# Antibody Fv variants against a DUF1876 domain-containing protein

The binder, an antibody Fv, covered a largely helical surface of a DUF1876 domain-containing protein, together with neighbouring strand residues and a loop near the end of the target sequence. All structures and outcomes described here were predicted by computation, and none was measured.

Target sequence: MQEVVPMENRWNVEVTFEEDGTRTAATARLTGPNAPDCVGHGYSRRNPHDKPEPKIGEEVATARALSNLAHELLEKAAADIEAVTHQEAHLHA

Starting design: VH: QVQLVQSGAEVKKPGASVKVSCKASGYDFDWYAINWMRQAPGQGLEWMGWIYPLFDKTTYADKFQGRVTFTLDTSISTAYMELSRLRSDDTAVYYCARQRKYPNRLDYWGQGTLVTVSS VL: DVVMTQSPLSLPVTLGQPASISCRSSQSLLNSNGYTYLHWYLQKPGQSPQLLIYLARNRAKGVPDRFSGSGSGTDFTLKISRVEAEDVGVYYCMQGLQDPYTFGQGTKLEIK

Residues are numbered sequentially along each chain, not by an antibody convention. Binder residues are labelled heavy-chain or light-chain.

## CDR-H1, CDR-H3 and the target helix

Trial 1 combined heavy-chain W31→H, R100→N and K101→W. In the starting design, W31 lay against target S67, N68 and H71, while R100 formed salt bridges with target E75 and E88, and K101 with target E72. Carrying these edits, the binder was predicted to attach far less firmly. It could not be placed reliably on the target. Removing positive charges that faced glutamates was a plausible cause, but the edits could not be judged separately.

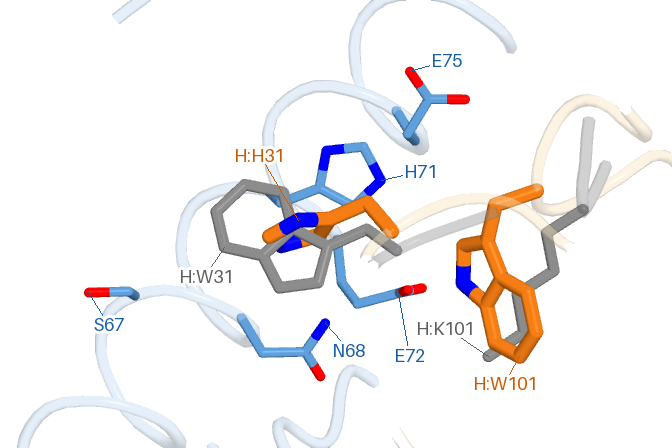
Heavy-chain K101→W and W31→H, overlaid on the earlier design's pose near target S67, N68, H71, E72 and E75, with old side chains gray, new ones orange and target residues blue. These views use one predicted model apiece and draw its polar contacts as dashes; the discussion ignores those that don't recur across predictions.

Trial 2 made heavy-chain R100→A alone, replacing the arginine that paired with target E75 and E88. The predicted result was a large loss of binding relative to the starting design, and no dependable pose emerged. Alanine has neither the reach nor the charge to engage those carboxylates, which suggested that the salt bridges helped anchor the complex.

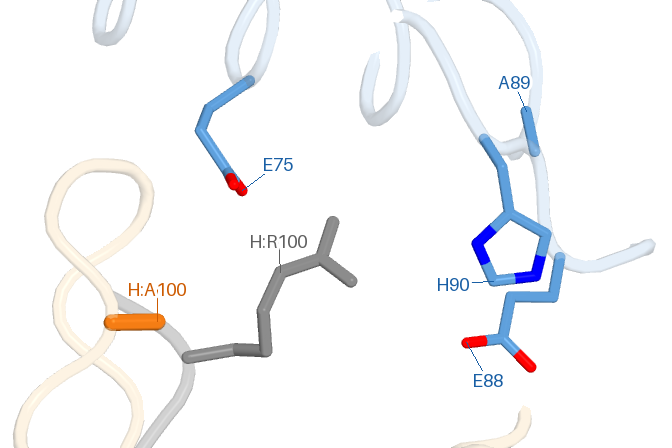
Heavy-chain R100→A with target E75, E88, A89 and H90.

Trial 3 introduced heavy-chain Y32→L, where the tyrosine rested against target H71. The modelled complex was far looser than that of the starting design. Its geometry was too uncertain to show what the leucine touched or why it fared so poorly.

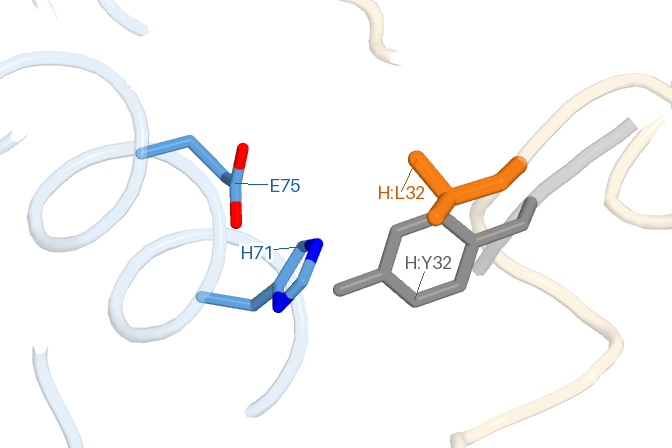
Heavy-chain Y32→L with target H71 and E75.

Trial 4 replaced the same neighbour of target H71 through heavy-chain Y32→N. This variant's affinity was estimated to be close to that of the starting design, which was retained. The asparagine made no lasting contact, but light-chain R59 gained a backbone-to-backbone hydrogen bond with target E88, and light-chain K61 met target H90. A ring at this position therefore seemed dispensable, although the contacts did not explain why asparagine was tolerated and leucine was not.

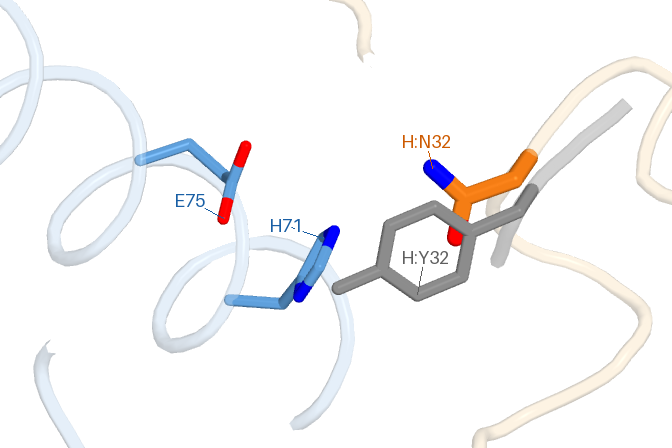
Heavy-chain Y32→N with target H71 and E75.

Trial 5 joined heavy-chain W31→L and R100→F with light-chain Y54→H. The tryptophan had covered target S67, N68 and H71, and the arginine had paired with target E75 and E88. The framework tyrosine had hydrogen-bonded to target E82 and leaned on E82 and E88. With these edits, the binder was expected to hold far less firmly than the starting design. No reliable arrangement was found. Loss of the arginine might have sufficed, given trial 2, but its share was not isolated.

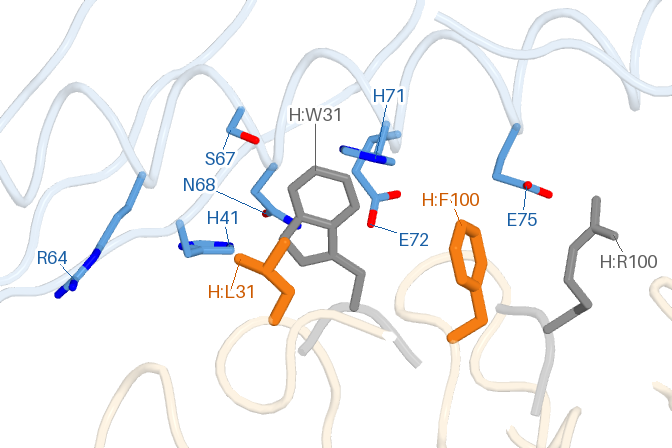
Heavy-chain W31→L and R100→F with target H41, R64, S67, N68, H71, E72 and E75.

Trial 6 applied heavy-chain K101→R to the lysine that bridged to target E72. Essentially no change in binding was predicted, and the starting design remained the best design so far. Arginine formed the same salt bridge, suggesting that either positive side chain could serve.

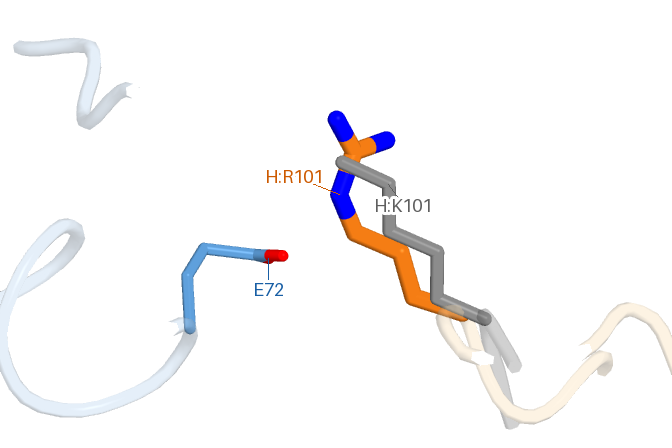
Heavy-chain K101→R with target E72.

## CDR-H2 and the target strand

Trial 7 made heavy-chain F55→N, where the phenylalanine had contacted target H41. The complex was predicted to be tighter than with the starting design, and this variant became the best design so far. The asparagine settled against target Y43, while light-chain Y35 gained packing and a hydrogen bond with target K76. A smaller, polar side chain may have suited the partly polar histidine and tyrosine surface better than a phenyl ring, or let the Fv sit slightly differently.

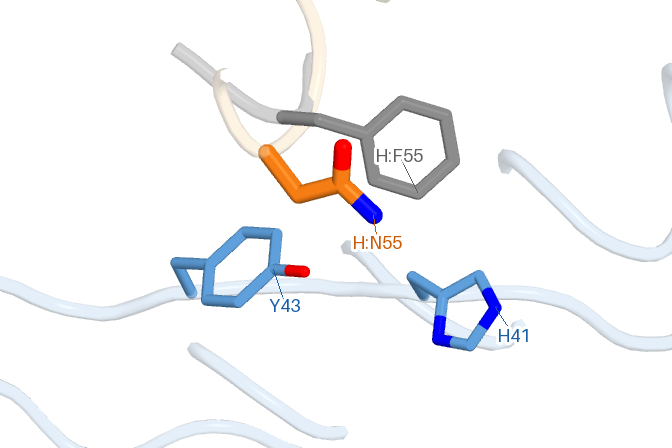
Heavy-chain F55→N with target H41 and Y43.

## The target helix and terminal loop

Trial 8 added heavy-chain W31→S and K101→Y and light-chain K61→Y to the F55→N design. The tryptophan had lain on target S67, N68 and H71, the heavy-chain lysine had paired with target E72, and the light-chain lysine had only grazed target E88. This variant's affinity was estimated to be far lower than that of the best design so far. Its position on the target was unresolved. Lost helix packing and a lost charge pair were both plausible contributors.

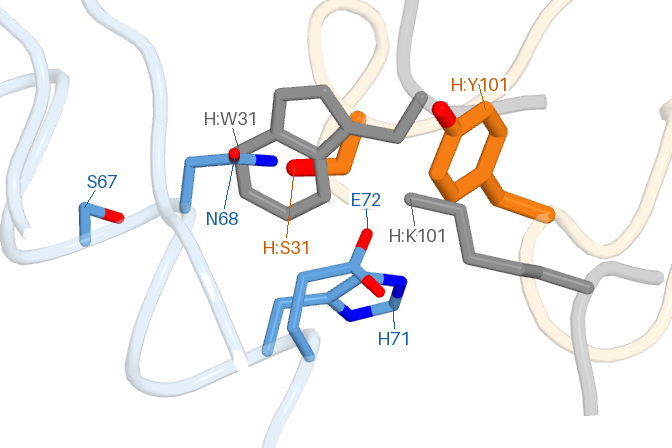
Heavy-chain W31→S and K101→Y with target S67, N68, H71 and E72.

Trial 9 tested heavy-chain W31→F alone, changing the ring that covered target S67, N68 and H71. Carrying it, the binder was predicted to attach about as firmly as the best design so far, and the edit was not kept. Phenylalanine touched the same residues, so a smaller aromatic face appeared sufficient. Heavy-chain R100 and R105 gained salt bridges with target E88, which also came near the like-charged heavy-chain D107. Light-chain Y35 lost its contacts with target K76 and D80.

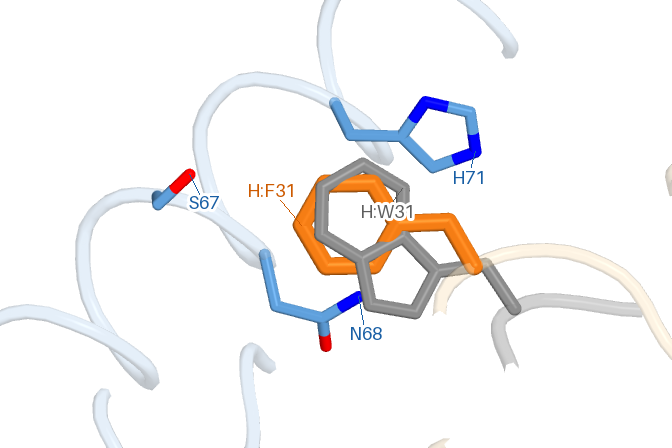
Heavy-chain W31→F with target S67, N68 and H71.

Trial 10 combined heavy-chain W31→Y, at the same helix patch, with light-chain R57→S and K61→S. R57 had packed against and hydrogen-bonded to target H86, whereas K61 had brushed target E88. The computed result was a loss of binding. The tyrosine contacted target N68 and H71 and hydrogen-bonded to the N68 backbone. Light-chain S61 met target E88 through packing and a backbone hydrogen bond, but S57 found no stable partner. The charge contacts at target E88 seen in trial 9 reappeared, while heavy-chain L54 left target H41 and contacts with target K76 were lost. The missing grip on target H86 might have mattered, although no trial isolated it.

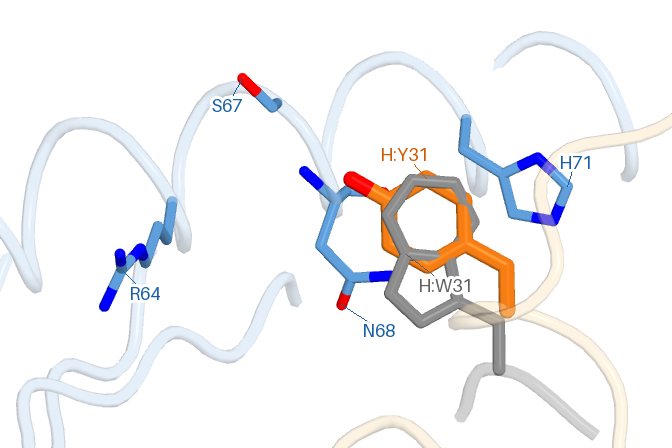
Heavy-chain W31→Y with target R64, S67, N68 and H71.

Trial 11 made heavy-chain K101→Q at the salt bridge with target E72. Affinity was estimated to be far below that of the best design so far, and no trustworthy pose was obtained. Glutamine is long and polar but neutral, so the contrast with arginine in trial 6 pointed to positive charge as the requirement.

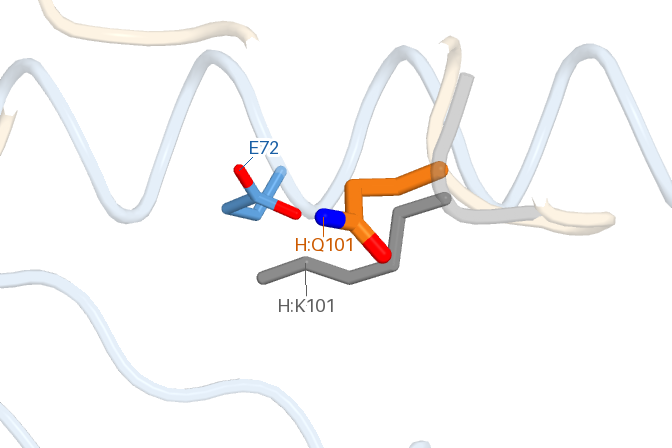
Heavy-chain K101→Q with target E72.

Trial 12 introduced heavy-chain W31→T, replacing the ring over target S67, N68 and H71. The binder was predicted to attach far less firmly and had no well-defined placement. Threonine, short and branched, probably could not cover the patch that tryptophan and phenylalanine both spanned.

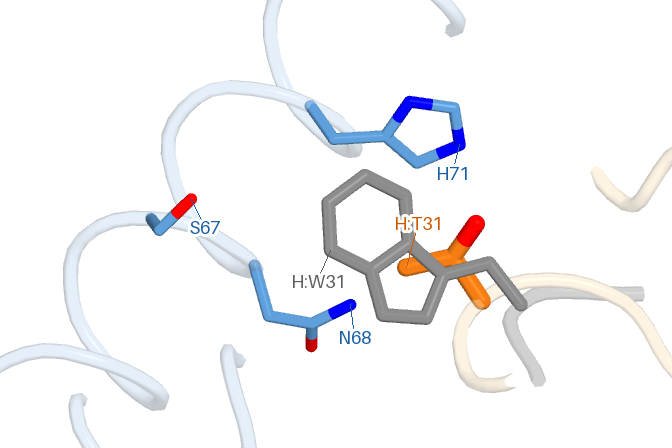
Heavy-chain W31→T with target S67, N68 and H71.

## CDR-H2 between helix and strand

Trial 13 made heavy-chain Y52→F, removing the hydroxyl from a tyrosine in light contact with target N68 and E72. The predicted result was weaker binding than with the F55→N design. Phenylalanine kept no consistent contact, so the hydroxyl may have supplied a weak polar interaction, though the evidence was thin.

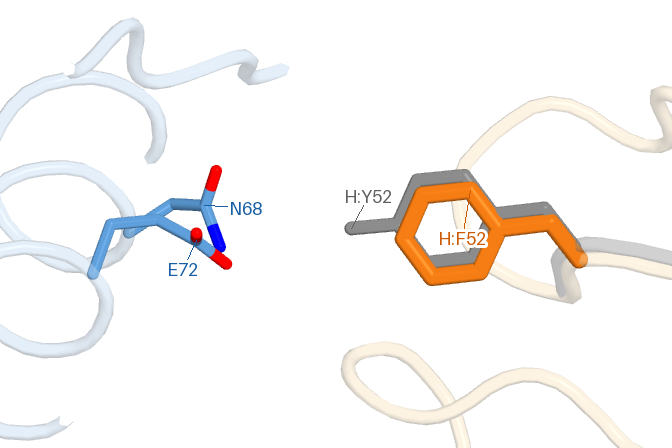
Heavy-chain Y52→F with target N68 and E72.

Trial 14 introduced heavy-chain L54→W, where the leucine sat against target H41 and Y43. The modelled complex was looser than with the best design so far. Tryptophan spread across target H41, G42, Y43 and N68, and both it and heavy-chain N55 gained backbone hydrogen bonds with Y43. However, heavy-chain Y102 lost its hydrogen bond to target E72. The bulky ring may have improved local packing at the expense of the fit along the helix.

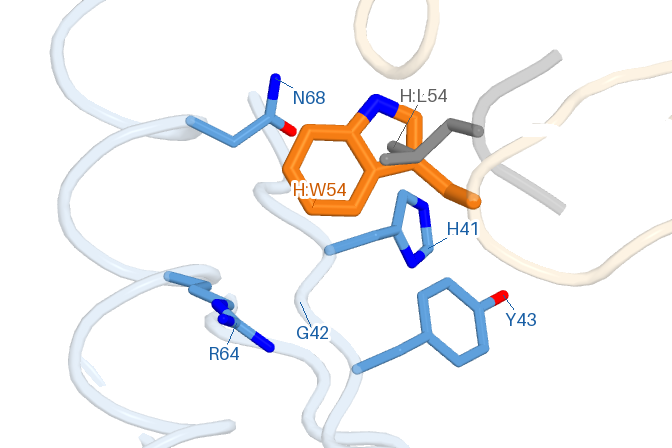
Heavy-chain L54→W with target H41, G42, Y43, R64 and N68.

## Around CDR-L2 and CDR-H3

Trial 15 made light-chain L55→V, at a leucine with no persistent target contact. This variant's affinity was estimated to be higher than that of the best design so far, and the edit was carried forward with heavy-chain F55→N. Valine also lacked a regular partner. Light-chain R59 gained a backbone-to-backbone hydrogen bond with target H86, while light-chain Y35 lost its contacts with target K76 and D80. The effect was presumably indirect, with the shorter side chain perhaps letting CDR-L2 settle against the target loop.

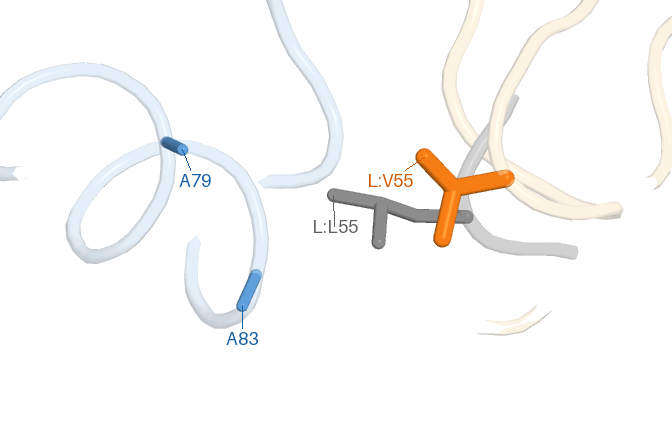
Light-chain L55→V with target A79 and A83.

Trial 16 combined heavy-chain Y52→F and Y102→R with light-chain Y54→V. Y52 had skimmed target N68, and Y102 had hydrogen-bonded to target E72 while resting on E72, E75 and K76. Y54 had packed against and hydrogen-bonded to target E82. Carrying these edits, the binder was predicted to attach more firmly than the best design so far, and all were kept. The new arginine formed a salt bridge with target E72 and lay along K76 and A79, while the phenylalanine and valine made no sustained contact. Heavy-chain R100 and R105 gained salt bridges with target E82, and R100 hydrogen-bonded to the backbone of target A89. The added charge probably suited the acidic helix, and removing the light-chain tyrosine may have opened E82 to the arginines. No single edit could be credited, and Y52→F alone had been unfavorable in trial 13.

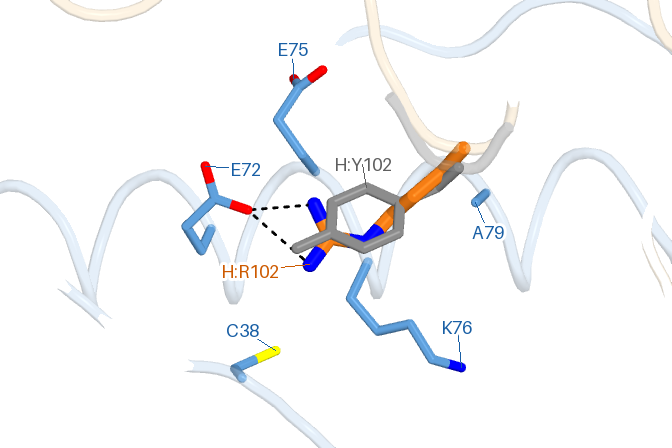
Heavy-chain Y102→R with target C38, E72, E75, K76 and A79.

## The whole interface

The best design overall carried heavy-chain Y52→F, F55→N and Y102→R with light-chain Y54→V and L55→V. Its predicted binding was far better than that of the starting design, and its interface was modelled with moderate confidence.

Final design: VH: QVQLVQSGAEVKKPGASVKVSCKASGYDFDWYAINWMRQAPGQGLEWMGWIFPLNDKTTYADKFQGRVTFTLDTSISTAYMELSRLRSDDTAVYYCARQRKRPNRLDYWGQGTLVTVSS VL: DVVMTQSPLSLPVTLGQPASISCRSSQSLLNSNGYTYLHWYLQKPGQSPQLLIVVARNRAKGVPDRFSGSGSGTDFTLKISRVEAEDVGVYYCMQGLQDPYTFGQGTKLEIK

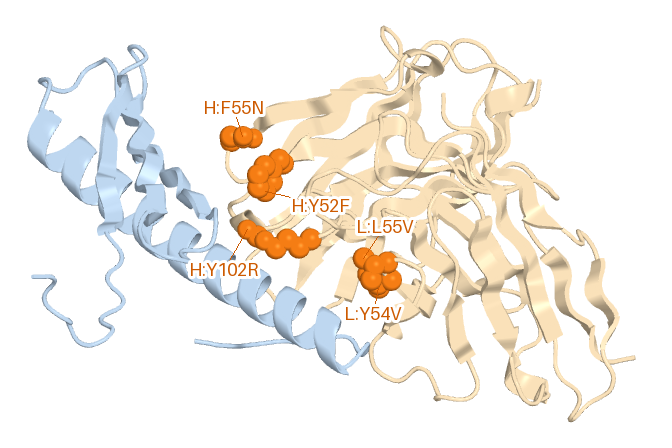
The final complex, with the target pale blue, the binder pale orange and side chains that differ from the start as orange spheres.

The predictions favored a positively charged CDR-H3 facing target E72, E75, E82 and E88. The clearest cases were arginine at heavy-chain 100 and lysine or arginine at 101, joined in the best design by arginines at 102 and 105. They also favored tryptophan or phenylalanine at heavy-chain 31 over target S67, N68 and H71. Beside the target strand, asparagine was preferred to phenylalanine at heavy-chain 55, and leucine to tryptophan at 54. Valine was preferred to leucine at light-chain 55, with light-chain R57, N58, R59 and K61 hydrogen-bonding to the target loop at H86 and E88. The predictions argued against neutral residues at heavy-chain 100 or 101, a small side chain at 31, leucine at 32 and added bulk at 54, even where that bulk widened the local contact.